User: My target is a rhodanese domain-containing protein from a flowering plant, and my binder is a nanobody.

Target sequence: MAGIIKPEDVVTVDVNVAKDLLASGSRYLDVRTAEEYNNGHVDNAVSVPYMFMTQQGRVKNPDFLPQVSLVCKREERLVVGCNIGGRAMKACVDLLNDGYQQVTRMGGGYTAWAESRQETNK

Starting nanobody: EVQLVESGGGVVQPGGSLRLSCAASGFTLSRYELYWYRQAAGIERELIAYIINPGIISYVDSVKGRFTISRDNSENTMYLQMNSLRAEDTGLYYCARFSDNPEDWQGPDGEPDHWGQGTLVTVSS

This is the structural model for those sequences.
Amino acid sequence: MAGIIKPEDVVTVDVNVAKDLLASGSRYLDVRTAEEYNNGHVDNAVSVPYMFMTQQGRVKNPDFLPQVSLVCKREERLVVGCNIGGRAMKACVDLLNDGYQQVTRMGGGYTAWAESRQETNK
Amino acid sequence: EVQLVESGGGVVQPGGSLRLSCAASGFTLSRYELYWYRQAAGIERELIAYIINPGIISYVDSVKGRFTISRDNSENTMYLQMNSLRAEDTGLYYCARFSDNPEDWQGPDGEPDHWGQGTLVTVSS
Repeated sequence: MAGIIKPEDVVTVDVNVAKDLLASGSRYLDVRTAEEYNNGHVDNAVSVPYMFMTQQGRVKNPDFLPQVSLVCKREERLVVGCNIGGRAMKACVDLLNDGYQQVTRMGGGYTAWAESRQETNK
Repeated sequence: EVQLVESGGGVVQPGGSLRLSCAASGFTLSRYELYWYRQAAGIERELIAYIINPGIISYVDSVKGRFTISRDNSENTMYLQMNSLRAEDTGLYYCARFSDNPEDWQGPDGEPDHWGQGTLVTVSS
């Protein structure tokens, strides 16, 4: 998938900005594995793994873009997250190259999100 | 400079135990996915256990119940406790990290970006 979008073209925001985007109507796309998602996730997240974990290590989900297209429209505002940010970066590049218009990566991923919830758990 | 250094390998009788260590430097261990691989002679390296944040731990069936992966974030060290060792556990044991940080990605998707040098485990009667 050679596209015109490069990693440096991807907009990345911190968790606090991501929270504001989600509160204003953006949808969260969780690209972690199903096991990671089931162990804890952002409320109302849409789950589509970018990679699977196998006995050979991580393997790209060949159906990532088709699976996203089933649950997201290309004009929607998406906040994309994984555990830290690397899978989300790859996913954002693929999404933007596939015509998704408003794609933002959440920097620090679910790790940073979960830490911020602990700080504000009241 | 990222480094992973394994230690704790050695020669042990069947049924014995060893504790492997993987000391990390140049990065905060808790922010990365951590893997143990092993390689027997003439066989490709196989993933045997991993730990990822937050607290997901998994093992291949052949070591489940005998091996325990853990980490000590204050010492920036991962461990593999190996009990009830068998001859087929003989091999070179590597720790590896997979970075979910886009600045660390250098190769094909899904491959660990750093490996230790390995520590040899020999289980012999």

Where do they meet?

Expert: The site spans the target's C82–G85 loop, the following helix with G86, R87 and K90, strand residues M51, M53 and R58, and a helical patch at E35, E36 and N39. All structures and binding outcomes here are computed, not measured. Numbering runs sequentially along each chain, without an antibody scheme.

User: The binder's D100, in CDR3, rests against target I84 and G85 and makes a backbone hydrogen bond with G86. Is predicted binding lower or higher after D100M?

Expert: Lower. The variant has no reliable pose. A short carboxylate probably suits the backbone at the start of this helix better than a long, nonpolar methionine. The starting design remains the parent sequence.

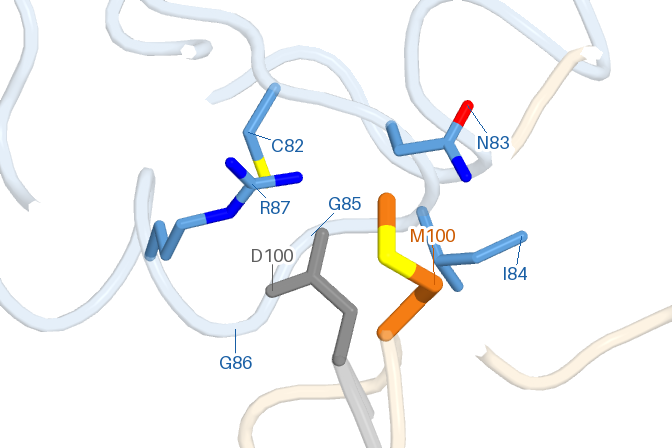
D100M laid onto the earlier pose beside target C82–R87, with the old side chain gray, the new one orange and target residues blue. Dashes in these pictures mark polar contacts in a single prediction; the text goes by what most predictions agree on, which may be fewer bonds.

User: Binder E33 forms salt bridges with target R58 and R87, close to the like-charged E36, while binder D109 grazes M51, R58 and K90. Judge the E33L/D109G variant: does modelled binding drop?

Expert: Yes, it drops, and the binder's placement becomes uncertain. Losing the salt bridges is a plausible cause, though the two mutations can't be separated.

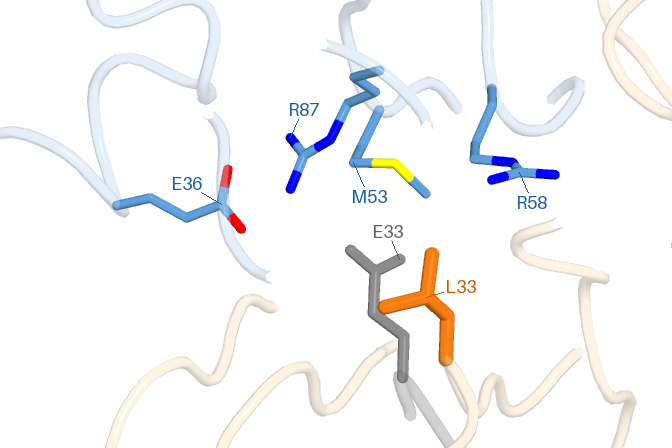
E33L with target E36, M53, R58 and R87.

User: Binder Y35 and Y50 both lie against target M53. Does Y35M with Y50R improve predicted binding, or is it a liability?

Expert: It's a liability, and no convincing complex emerges. Methionine packs well against aromatic rings, so removing both may strip away the cradle for M53.

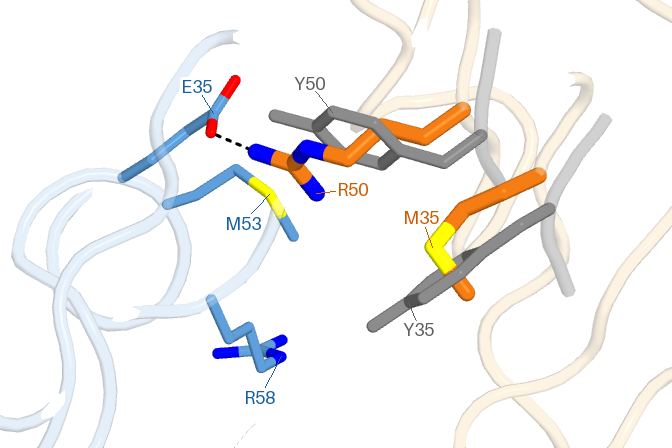
Y35M and Y50R with target E35, M53 and R58.

User: Binder G110, in CDR3, only brushes target M51 and R58. Does G110Q weaken the computed interaction?

Expert: Yes, it weakens the interaction, leaving no dependable pose. Such faint contacts don't explain why; the loop may need glycine's small size or flexibility.

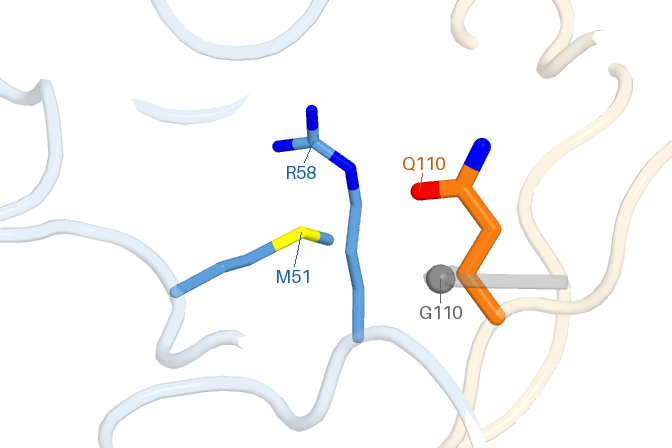
G110Q with target M51 and R58.

User: Binder N53 lightly touches target N83 and T111, and binder F98 leans on R58. Is expected binding lower or higher after N53K with F98Y?

Expert: Lower, with no trustworthy arrangement to inspect. Lysine adds positive charge near an already basic site, and tyrosine adds a hydroxyl that needs a partner. Either could be responsible.

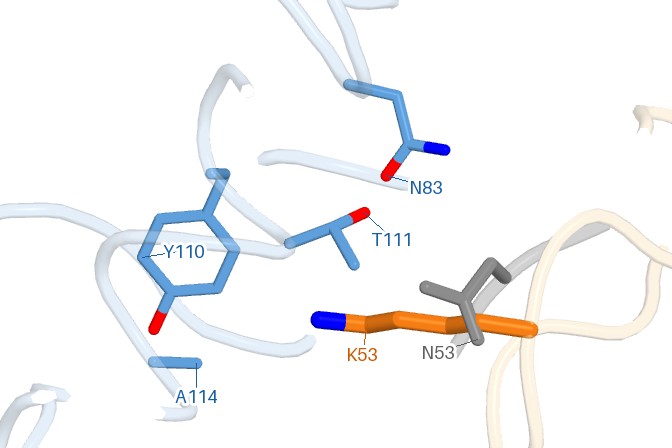
N53K with target N83, Y110, T111 and A114.

User: Binder W105 covers target M51, G86, R87 and K90, whereas D109 makes only glancing contact. Judge the W105I/D109L variant: does predicted binding drop?

Expert: No, it holds steady. I105 keeps only target G86, but L109 packs against the target's Y50, M51 and K90, and binder P102 gains G85. The new packing may offset the lost ring. The parent sequence stays unchanged.

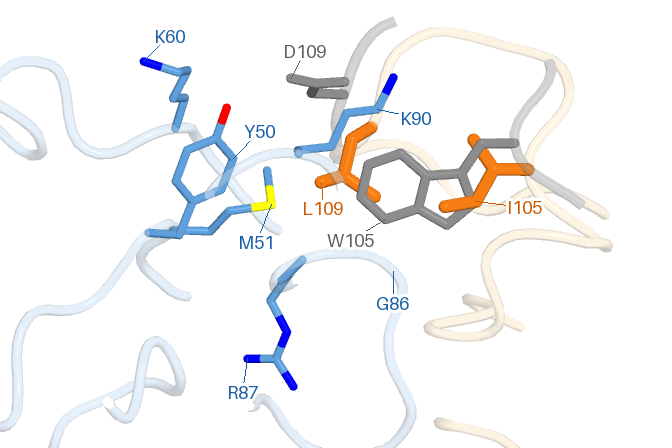
W105I and D109L with target Y50, M51, G86, R87 and K90.

User: Binder Y35, in CDR1, sits against target M53. Does Y35R alone improve modelled binding, or is it a liability?

Expert: It's a liability. The binder no longer settles into a clear position, presumably because charged arginine is a poor substitute for a ring beside methionine.

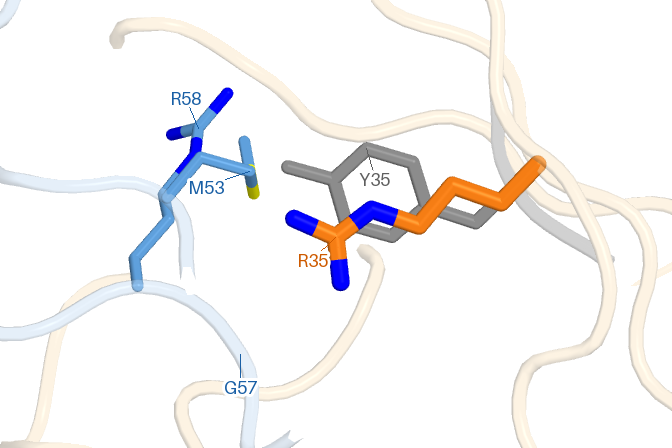
Y35R with target M53, G57 and R58.

User: Binder Y50, in CDR2, is the other ring on target M53. Does Y50F weaken the predicted interaction?

Expert: Yes, it weakens it, and the pose becomes unreliable. Only the hydroxyl is removed, which suggests that it matters, although the contact with M53 doesn't reveal how.

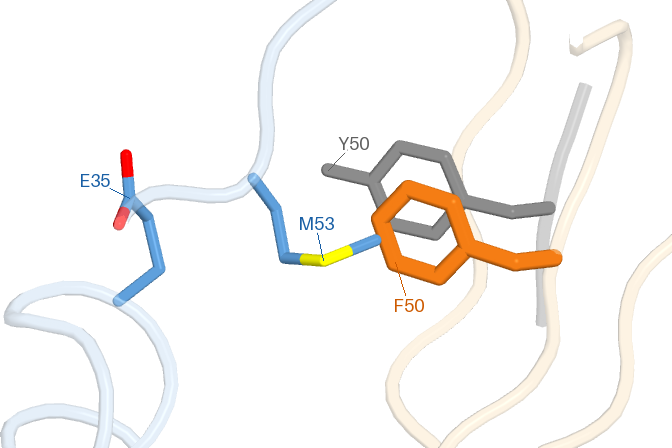
Y50F with target E35 and M53.

User: Binder F98, in CDR3, rests on target R58. Is computed binding lower or higher after F98W?

Expert: Higher. W98 reaches both target R58 and R87, and binder D100 gains packing against R87, although E33 loses its salt bridge to that arginine. The larger, electron-rich ring probably offers a better surface for positively charged side chains. This variant becomes the parent sequence.

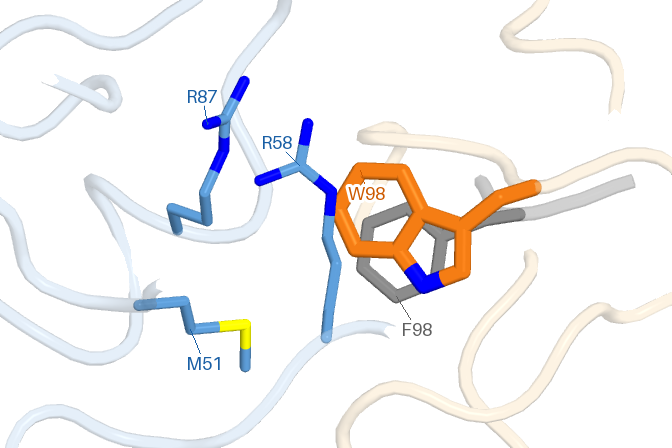
F98W with target M51, R58 and R87.

User: Binder D100 now hydrogen-bonds along the target backbone from N83 to R87 and forms a salt bridge with R87. Binder I57 has no stable contact. Judge the I57D/D100V variant: does predicted binding drop?

Expert: Yes, it drops sharply, with no credible pose. Valine can supply neither the charge nor the side-chain hydrogen bonds. That explanation fits D100M too, though I57D may contribute.

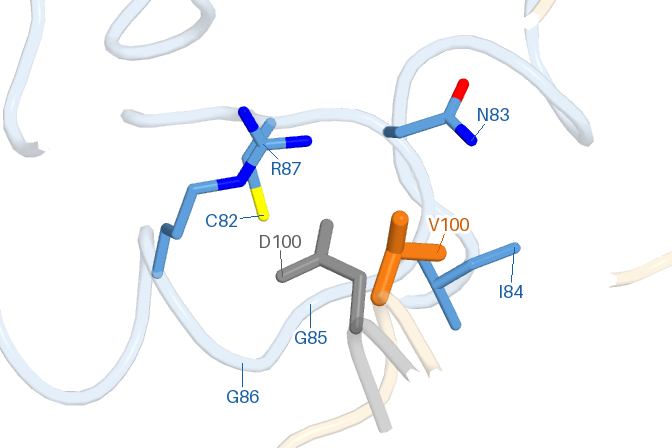
D100V laid onto the earlier pose, with target C82–R87.

User: Binder Y35 still touches target M53, and W105 now lies on G86 and K90. Does Y35V with W105S improve expected binding, or is it a liability?

Expert: It's a severe liability, and the complex is poorly defined. Two large aromatic surfaces disappear together. The earlier replacements of Y35 make that position a suspect, but neither mutation is isolated here.

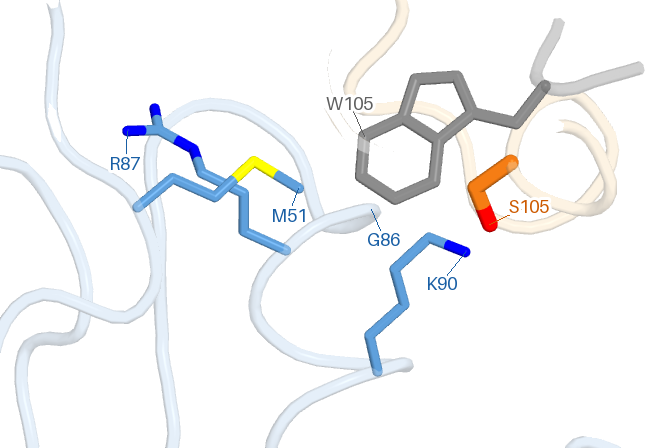
W105S with target M51, G86, R87 and K90.

User: Binder N101 just skims target G86. Does N101P weaken the modelled interaction?

Expert: Yes, it weakens the interaction. P101 meets target K90, binder E33 regains its bridge to R87, and D100 gains packing on G86. However, D100 loses hydrogen bonds to the backbone at target G85, G86 and R87. Proline's rigidity probably shifts its neighbor out of alignment.

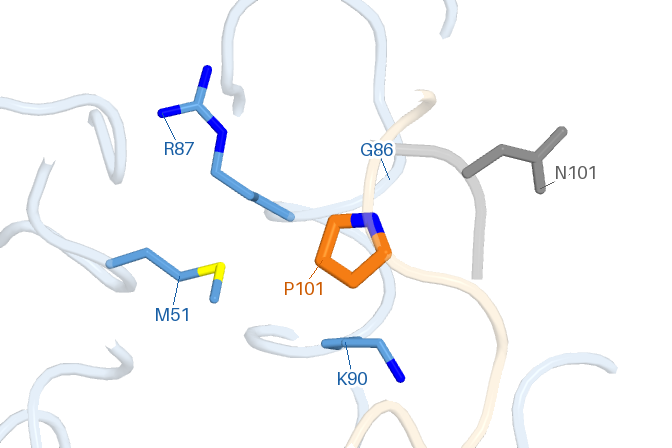
N101P, with the old binder laid onto the new pose beside target M51, G86, R87 and K90.

User: Binder W105 contacts target G86 and K90, while binder E111 has no lasting partner on the target. Is predicted binding lower or higher after W105E with E111A?

Expert: Higher. Neither new residue holds a steady target contact. Instead, binder P108 settles against G86, R87 and K90, while D109 loses its M51 packing and K90 salt bridge. CDR3 seems to rearrange so that proline takes over the helix surface, though neither mutation can be credited alone. Both join F98W in the parent sequence.

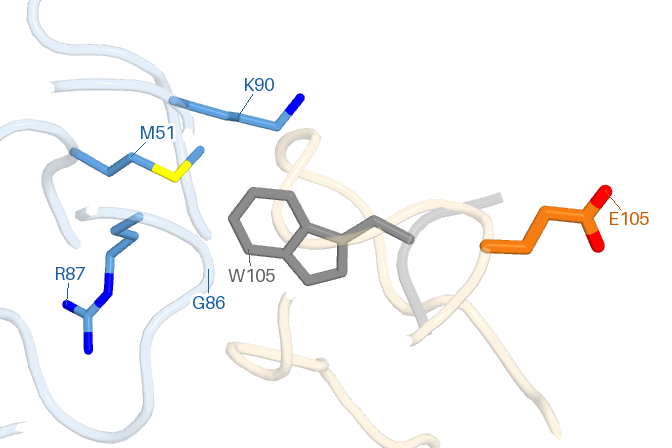
W105E with target M51, G86, R87 and K90.

User: Binder G55, in CDR2, makes no consistent target contact. Judge the G55S variant: does computed binding drop?

Expert: No, it holds steady. S55 hydrogen-bonds to target N39, and binder E33 recovers its bridge to R87. These polar contacts may do little more than replace interactions with water. The mutation isn't carried forward.

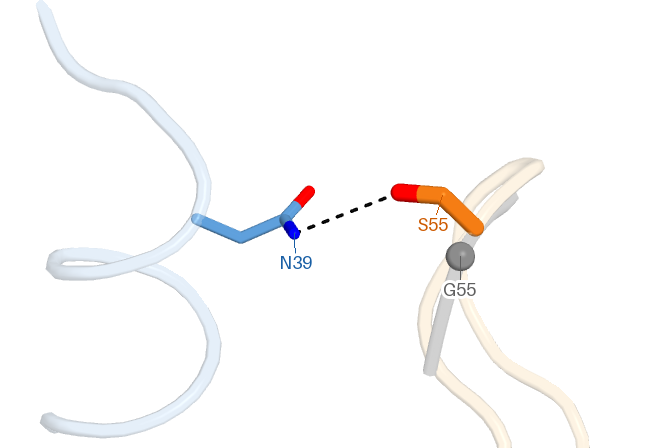
G55S with target N39.

User: Binder W98 now lies against target M51, R58 and R87. Does the reversion W98F improve predicted binding, or is it a liability?

Expert: It's a major liability. F98 retains only R58, and binder P108 loses G86, R87 and K90. Gains between binder E33 and target R87, binder N53 and target N83, and binder P102 and target M89 don't compensate. Tryptophan apparently supports the arrangement of CDR3 as well as making its own contacts.

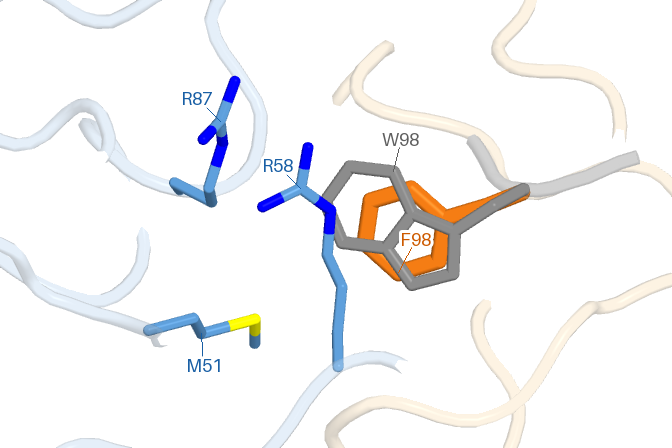
W98F with target M51, R58 and R87.

User: Which design is best overall?

Expert: The one carrying F98W, W105E and E111A. Its predicted binding is far better than the starting design's, although confidence in its interface is only moderate.

Final sequence: EVQLVESGGGVVQPGGSLRLSCAASGFTLSRYELYWYRQAAGIERELIAYIINPGIISYVDSVKGRFTISRDNSENTMYLQMNSLRAEDTGLYYCARWSDNPEDEQGPDGAPDHWGQGTLVTVSS

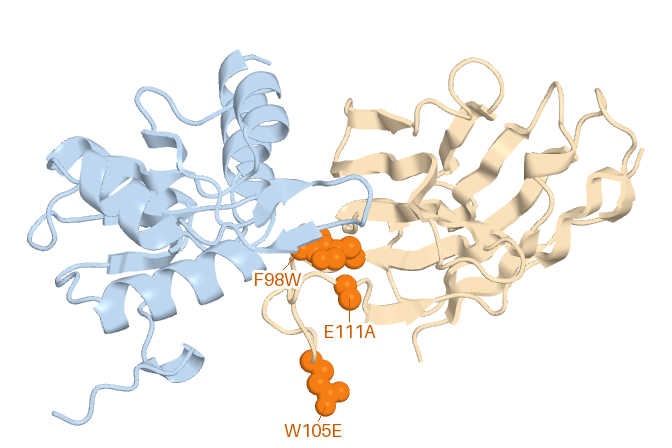
The whole final complex, with the target pale blue, the binder pale orange and the side chains changed by F98W, W105E and E111A as orange spheres.

User: What does this target want from a binder?

Expert: The predictions favor tryptophan at binder position 98, spanning target M51, R58 and R87, and aspartate at 100, engaging the N83–R87 backbone and the charge of R87. They favor tyrosines at binder 35 and 50 around target M53, and probably an acidic residue at 33 facing R58. W105E and E111A are favored as a pair, with binder P108 covering the target helix beside P102. Binder I52 and I56 pack around target E36, but their preferences are untested.

The predictions argue against shrinking binder W98, making D100 nonpolar, replacing either tyrosine, or introducing proline at 101 or glutamine at 110. An extra polar contact is not enough by itself: the salt bridge from binder E33 to target R87 returns in several variants without improving predicted binding.